# Substitutions in a helical minibinder against ribonuclease P protein component 2

A binder at this site on ribonuclease P protein component 2 faced a mixed chemical surface. Helices and neighboring strands presented hydrophobic side chains among charged groups and exposed backbone. Covering such a surface displaces water, which is favorable for nonpolar groups but costly for polar ones left without a partner.

Target sequence: MAEPKILPPSMRPPKRYIVYEVISDTPVIYGELVNAIWTTTMEFLGELGGAEANIWFVHNTYDAKRQAGIIKCRHDSVEKVRAMLALISVVSESKCMVHILGVTGTIKSAKSKYFSSQEKSE

The starting minibinder, 87 residues long, met the site with two helices: SPQWNRNMKAAGKYQRKYKVVLRKMKKLEERLHALEQAQGGGLGNFEGEIQAIKAELAKLAKIAKMYVDIIEKLRDELVADWYAARQ

Predicted structure:
């Protein structure tokens, strides 16, 4: 019986972290933002396109004062996610748009580059 | 600021144009899928229309890219204005 062959680390799908902020005329509630992003994804990418992008919200990093957060997706779907975010113009009743601050290869880099000021305690 | 309001209005205009292009692309993708299924199922040869739809989708993708680039430029200006207003 042939020995099983394990997959090398380089065969695992890489991920990307899209750091964004929401510019809006009135405050945007995070749960409504997440709902708007999913609704937009289904409307314009469909179920298959959305599943292929493998979008994941990094909820624990969301900064409600800045309205800034992180979306994780497959490395080859970054442009698809950028395009979908460009379609967002309203969340609930707030006129808004999503500004992408940067894209990183690790969550640590995303946090250190864009969220470091939140680590201070009073 | 008046500039912020103008740039928000312009961004909205290009977002609407972008949505129109994406809806067209989605309808063509649905038609393409249906033709590919019918041809694979032996219902006829639709290769001419399949290639025409693929060519049209390529044209629409270029237009969609142009609109996204415009929106991103306007976002840069909006970000600058928004931060200036919060000093």
């Amino acid at each position: 019986m042939a020995e099983p062959k394990i997959l090398p680390p380089s065969m695992r799908p890489p991920k990307r972290y899209i750091v964004y902020e929401v510019i809006s005329d009135t405050p945007v509630i995070y749960g409504e933002l997440v709902n708007a992003i999913w609704t937009t994804t289904m409307e314009f990418l469909g179920e298959l396109g959305g599943a292929e992008a493998n979008i994941w919200f990094v909820h624990n990093t969301y900064d409600a004062k800045r309205q800034a957060g992180i979306i994780k997706c497959r490395h080859d779907s970054v442009e698809k996610v950028r395009a979908m975010l460009a379609l967002i113009s309203v969340v609930s009743e707030s006129k808004c748009m999503v500004h992408i601050l940067g894209v990183t290869g690790t969550i640590k880099s995303a946090k250190s580059k864009y969220f470091s000021s939140q680590e201070k305690s009073e | 600021s008046p500039q912020w309001n103008r740039n928000m209005k312009a961004a909205g205009k290009y977002q609407r144009k972008y949505k129109v292009v994406l809806r067209k692309m989605k309808k063509l993708e649905e038609r393409l899928h249906a033709l590919e299924q019918a041809q694979g199922g032996g219902l006829g040869n639709f290769e001419g229309e399949i290639q025409a739809i693929k060519a049209e989708l390529a044209k629409l993708a270029k237009i969609a890219k142009m609109y996204v680039d415009i929106i991103e430029k306007l976002r840069d200006e909006l970000v600058a204005d928004w931060y200036a207003a919060r000093q």

All structures and binding effects described here were computed, and none was measured. Each design was built on the template, meaning the best design up to that point, and compared with it.

## A11R + A64M

In the starting binder, Ala11 grazed target Met97, and Ala64 had no steady partner. With A11R + A64M, the binder was predicted to outperform the template by a wide margin, and both substitutions were carried forward.

The binder shifted position. Its Arg11 lay against target Ser89 and hydrogen-bonded to the backbone of target Cys96, while Met64 made no lasting contact. A long hydrogen-bond donor reaching the target backbone plausibly helped, although neither substitution was tested alone.

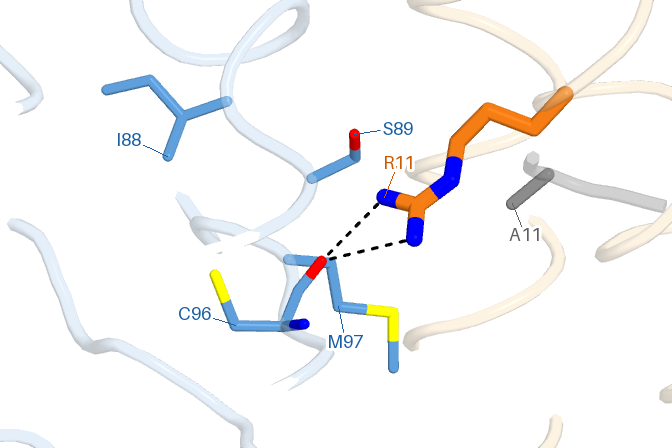
A11R is shown with the old side chain in gray, the new one in orange, and target Ile88, Ser89, Cys96 and Met97 in blue. Dashes in these pictures mark polar contacts in a single prediction; the text goes by what most predictions agree on, which may be fewer bonds.

## L22V + R75V

Binder Leu22 touched target Glu43, while binder Arg75 met target Ala86 and hydrogen-bonded to the Val98 backbone. When L22V + R75V was introduced, the modelled complex was weaker, and the template stayed.

Val22 now touched target Phe44, and Val75 only brushed target Val98. Binder Lys19 also lost its salt bridge to target Glu43. The shorter side chain at 22 may have filled its space less well, but this pair could not separate the two effects.

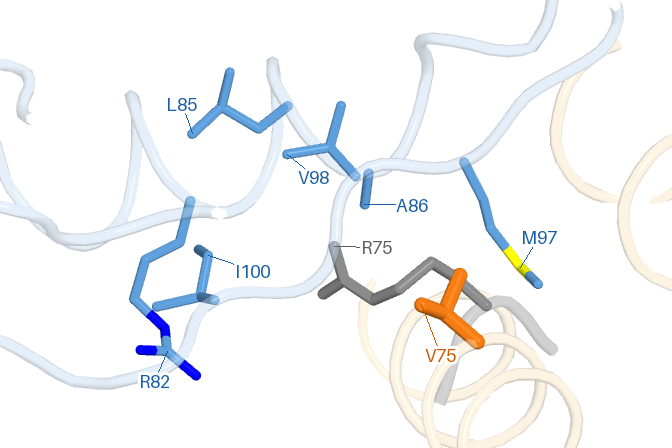
R75V is shown with target Arg82, Ala86, Met97 and Val98.

## Y18L + W82F

Binder Tyr18 rested against target Phe44 and Leu87, and binder Trp82 against target Ile23 and Met97. Y18L + W82F was a predicted gain for binding, and this design became the template.

In a shifted pose, Leu18 nestled against target Ala83 and Leu87, binder Lys19 reached target Phe44, and Phe82 had no steady partner. The smaller, aliphatic leucine probably let the first helix sit better against the target.

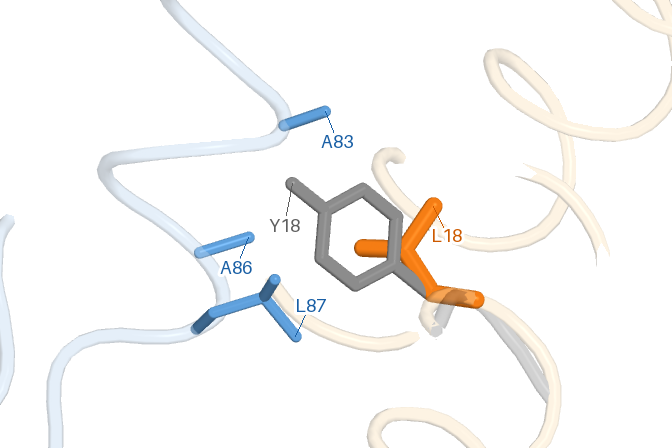
Y18L is shown with target Ala83, Ala86 and Leu87, the old binder overlaid on the new pose.

## Q39E

Binder Gln39 had no persistent contact with the target. One would expect the Q39E variant to bind about as tightly as the template, which was retained. Glu39 also found no partner, so its charge was probably too remote to matter.

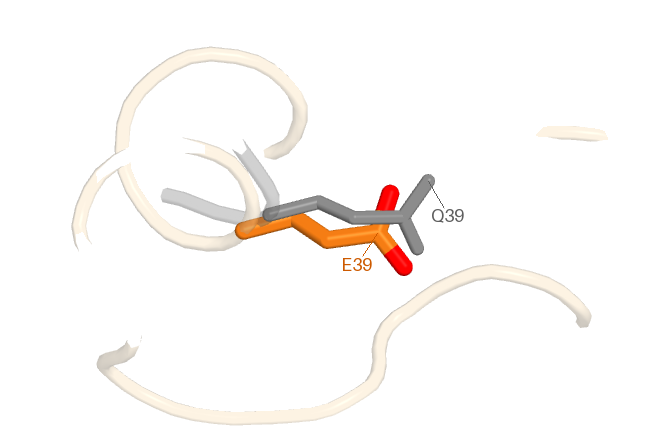
Q39E is shown with no target residue near enough to draw.

## L18A + E72Q

Binder Leu18 contacted target Ala83 and Leu87, and binder Glu72 formed a salt bridge with target Arg82. The L18A + E72Q design was predicted to fall far short of the template and was set aside.

The pose moved, leaving Ala18 scarcely in reach of target Leu87 and Gln72 against target Ala86. Binder Lys19 lost target Phe44 and Leu87. Alanine was probably too small to seat the helix, though the missing salt bridge may have contributed.

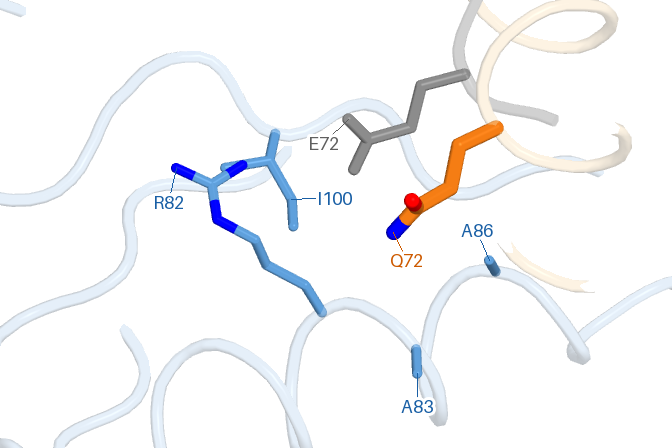
E72Q is shown with target Arg82, Ala83, Ala86 and Ile100.

## K19T + E29D

Binder Lys19 lay across target Phe44 and Leu87, and binder Glu29 paired with target Lys80. With K19T + E29D introduced, the predicted strength of the complex was essentially no different, and the template stood.

Thr19 kept both hydrophobic partners, and Asp29 kept the salt bridge. Shorter side chains apparently could do the same jobs.

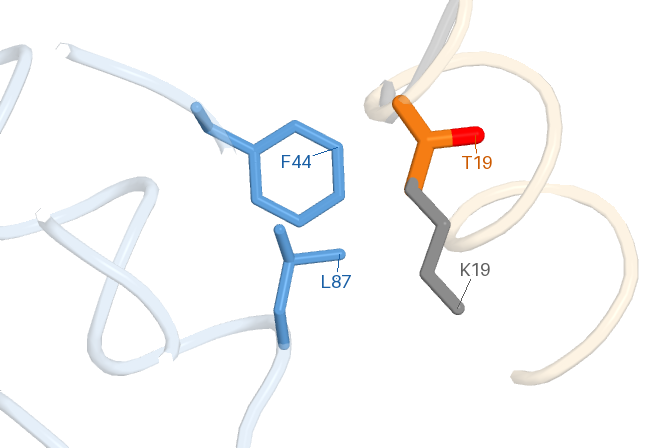
K19T is shown with target Phe44 and Leu87.

## L22I + R23S

Binder Leu22 fitted among target Phe44, Ala83 and Met84, and binder Arg23 also leaned on Phe44. L22I + R23S was a computed loss for binding and was not kept.

Ile22 retained target Phe44 and Met84 but lost Ala83, and Ser23 made no steady contact. Branching close to the backbone may have suited position 22 poorly, or serine may have left the target's ring less covered.

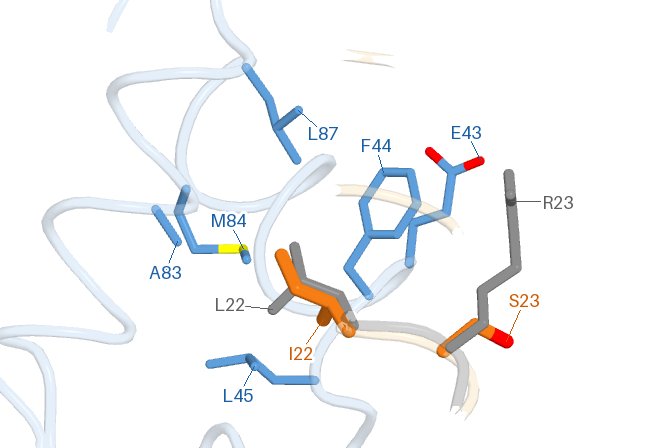
L22I + R23S is shown with target Phe44, Ala83, Met84 and Leu87.

## L18Y

L18Y restored tyrosine where binder Leu18 touched target Ala83 and Leu87. This variant would be expected to bind far more weakly than the template, so leucine stayed.

Tyr18 met target Phe44 and Leu87 in a shifted pose, and binder Lys19 and Leu22 both lost Phe44. The bulky ring seemed to displace its neighbors. By isolating position 18, this design suggested that Y18L had driven the gain predicted for Y18L + W82F.

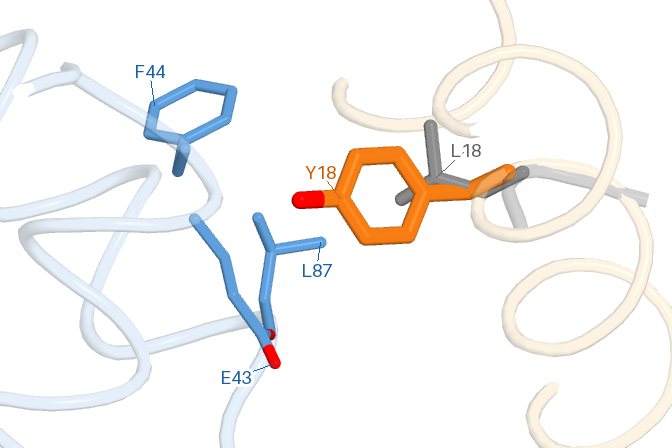
L18Y is shown with target Glu43, Phe44 and Leu87, the old binder overlaid on the new pose.

## L22S

Binder Leu22 spanned target Phe44, Ala83 and Met84. Assessed with L22S, the binder underperformed the template in the prediction, and leucine was retained.

Ser22 reached only target Phe44. A small polar side chain probably left this hydrophobic patch underfilled, and new contacts elsewhere, including binder Phe82 with target Ile23, did not compensate.

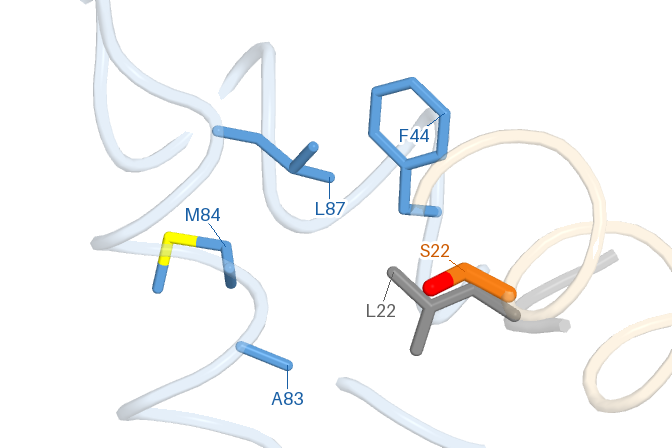
L22S is shown with target Phe44, Ala83, Met84 and Leu87.

## R75V

Binder Arg75 lay along target Met97 and His99 and hydrogen-bonded to the Val98 backbone. When R75V was introduced alone, the modelled complex was tighter, and this design became the template.

Val75 gave up the hydrogen bond but kept both side-chain partners. Hydrogen bonds appeared between binder Asp76 and target His99, and between binder Arg11 and the target Cys96 backbone, although binder Asp69 came near the like-charged target Glu79. Compact valine may have let the helix settle against the strand. This also pointed to L22V as the liability in L22V + R75V, though that design had a different template.

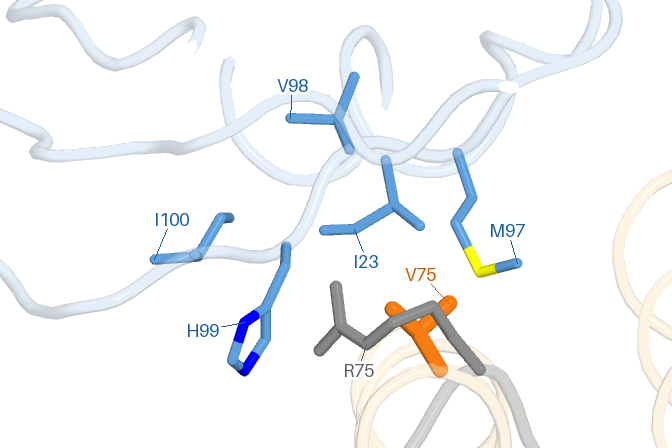
R75V is shown with target Met97, Val98 and His99.

## Y83H

Binder Tyr83 hydrogen-bonded to target Glu21 and touched target Ile23. Y83H was roughly binding-neutral in the prediction and was not adopted. His83 held neither contact, suggesting that this end of the interface contributed little.

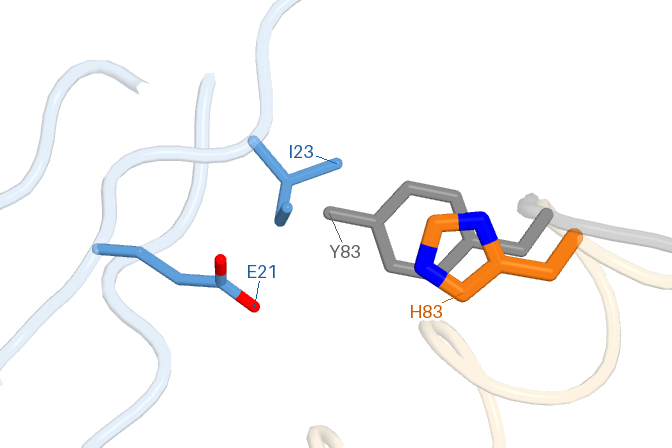
Y83H is shown with target Glu21 and Ile23.

## G12R + V79A

Binder Gly12 had no regular partner, and binder Val79 touched target His99. One would expect the G12R + V79A variant to bind about as tightly as the template, which remained in place.

Arg12 did not engage the target, and Ala79 still reached target His99. A methyl group appeared sufficient there.

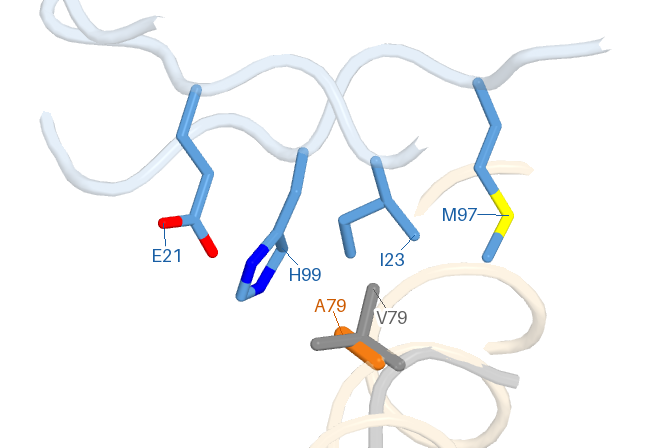
V79A is shown with target Glu21, Ile23, Met97 and His99.

## E72D + V75W

Binder Glu72 paired with target Arg82, and binder Val75 sat against target Met97 and His99. The E72D + V75W design was computed to underperform the template and was dropped.

Asp72 preserved the salt bridge, whereas Trp75 kept target Met97 but lost His99. A rigid, bulky indole fitting poorly against the strand was the likelier cause, although the shorter acid could not be excluded.

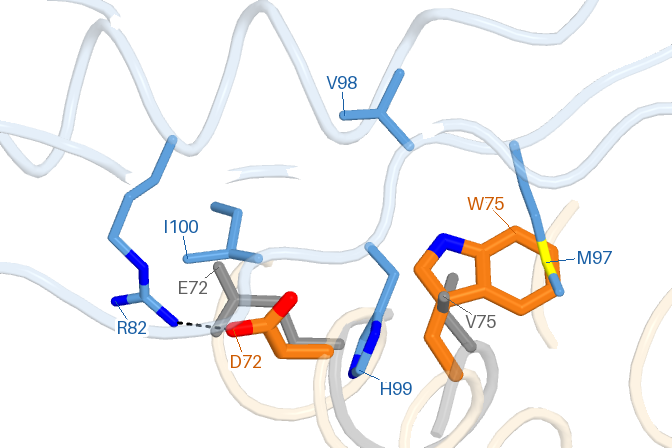
E72D + V75W is shown with target Arg82, Met97 and His99.

## R23K + Q39E

Binder Arg23 rested on target Phe44, while binder Gln39 lay away from the interface. With R23K + Q39E, the modelled complex was about as tight as before, and neither substitution was kept.

Lys23 still touched target Phe44, and Glu39 remained unpaired. Lysine's long hydrocarbon stem presumably stood in for that of arginine.

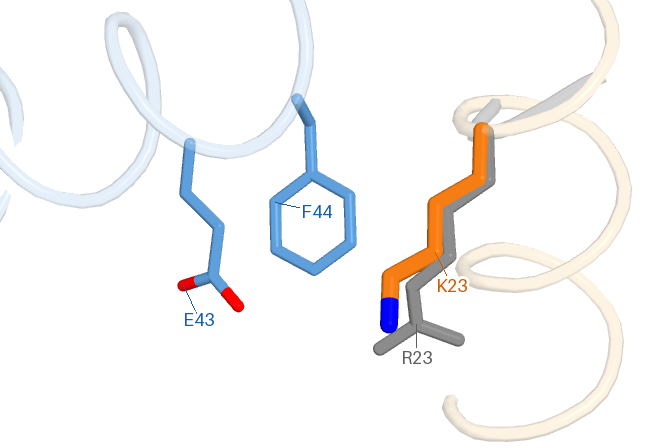
R23K is shown with target Glu43 and Phe44.

## E29D + Y83H

Binder Glu29 formed a salt bridge with target Lys80, and binder Tyr83 engaged target Glu21 and Ile23. E29D + Y83H was predicted to be about neutral for binding, leaving the template unchanged.

Here Asp29 only skimmed target Lys80, and His83 had no stable partner. The lost polar interactions may have been worth little because water competes well at an interface's rim.

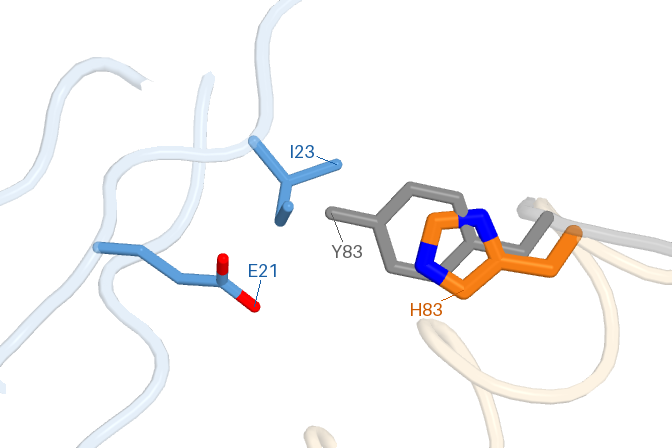
Y83H is shown beside target Glu21 and Ile23.

## K26N

Binder Lys26 hydrogen-bonded to the target Glu43 backbone and touched target Phe44 and Leu45. The K26N variant would be expected to bind much like the template, so lysine stayed.

Asn26 bonded to the target Phe44 backbone instead and still touched Leu45. One backbone hydrogen bond apparently served as well as the other, or neither mattered much.

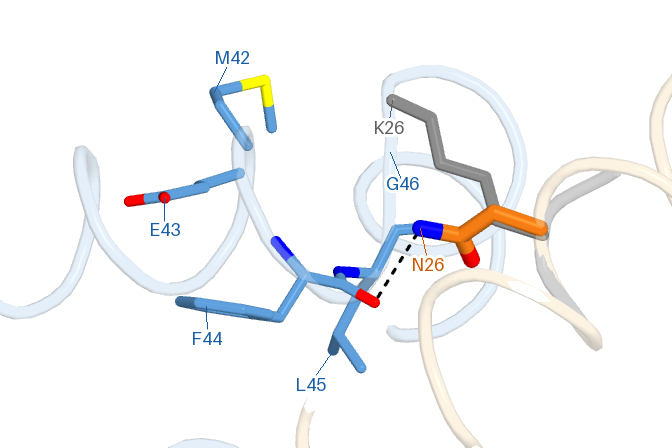
K26N is shown with target Glu43, Phe44 and Leu45.

## K26F + E72Q

Binder Lys26 contacted target Glu43, Phe44 and Leu45, and binder Glu72 paired with target Arg82. Assessed with K26F + E72Q, the binder was predicted to perform like the template, which was kept.

Phe26 lay against target Leu45 and Gly46, and Gln72 against target Ile100. Binder Asp69 took over the salt bridge to target Arg82, possibly cushioning the change. Tolerance of E72Q here suggested that L18A had caused most of the predicted loss in L18A + E72Q.

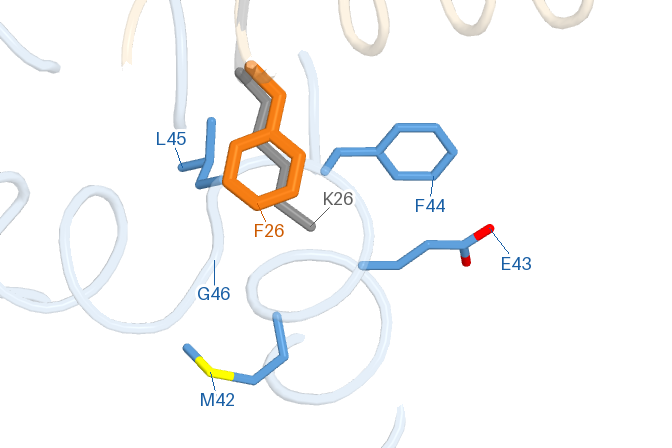
K26F is shown with target Glu43, Phe44, Leu45 and Gly46.

## A11R + Y18L + A64M + R75V + W82F

The best design overall carried these five substitutions. It was predicted to bind far better than the starting binder, and its interface was modelled with confidence.

Its sequence: SPQWNRNMKARGKYQRKLKVVLRKMKKLEERLHALEQAQGGGLGNFEGEIQAIKAELAKLAKIMKMYVDIIEKLVDELVADFYAARQ

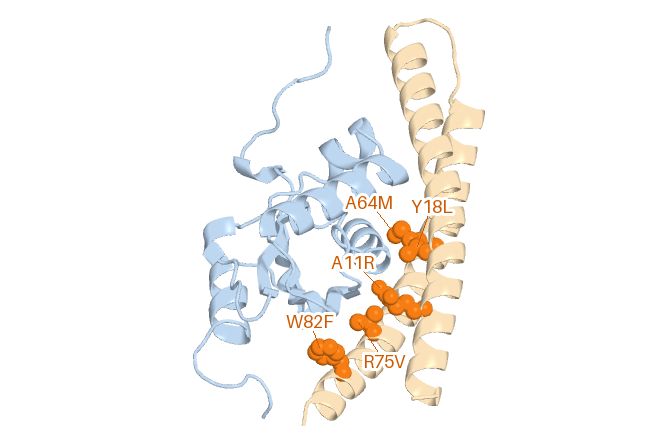
The whole complex is shown with the target in pale blue, the binder in pale orange, and side chains differing from the start as orange spheres.

## What the predictions favored

On the binder's first helix, the predictions favored leucines at 18 and 22, covering the hydrophobic patch of target Phe44, Ala83, Met84 and Leu87. On the second, they favored a compact valine at 75 against target Met97 and His99. Single substitutions supported each of these choices. Arginine at 11, bonding to the backbone of target Ile88 and Cys96, was favored together with methionine at 64, which ended up against target Glu79, Lys80 and Ala83. Their separate contributions remained unresolved.

Binder positions 12, 19, 26, 29, 39, 79 and 83 tolerated the substitutions tried, and position 23 accepted lysine. An acid near target Arg82 was a recurring feature, but it apparently could come from binder position 69 or 72.

The predictions argued against tyrosine at 18 and serine at 22. Less directly, through paired substitutions, they disfavored alanine at 18, valine or isoleucine at 22, and tryptophan at 75. Overall, they favored aliphatic side chains of the fitting size and shape at the center of the site, with considerable freedom around its edges.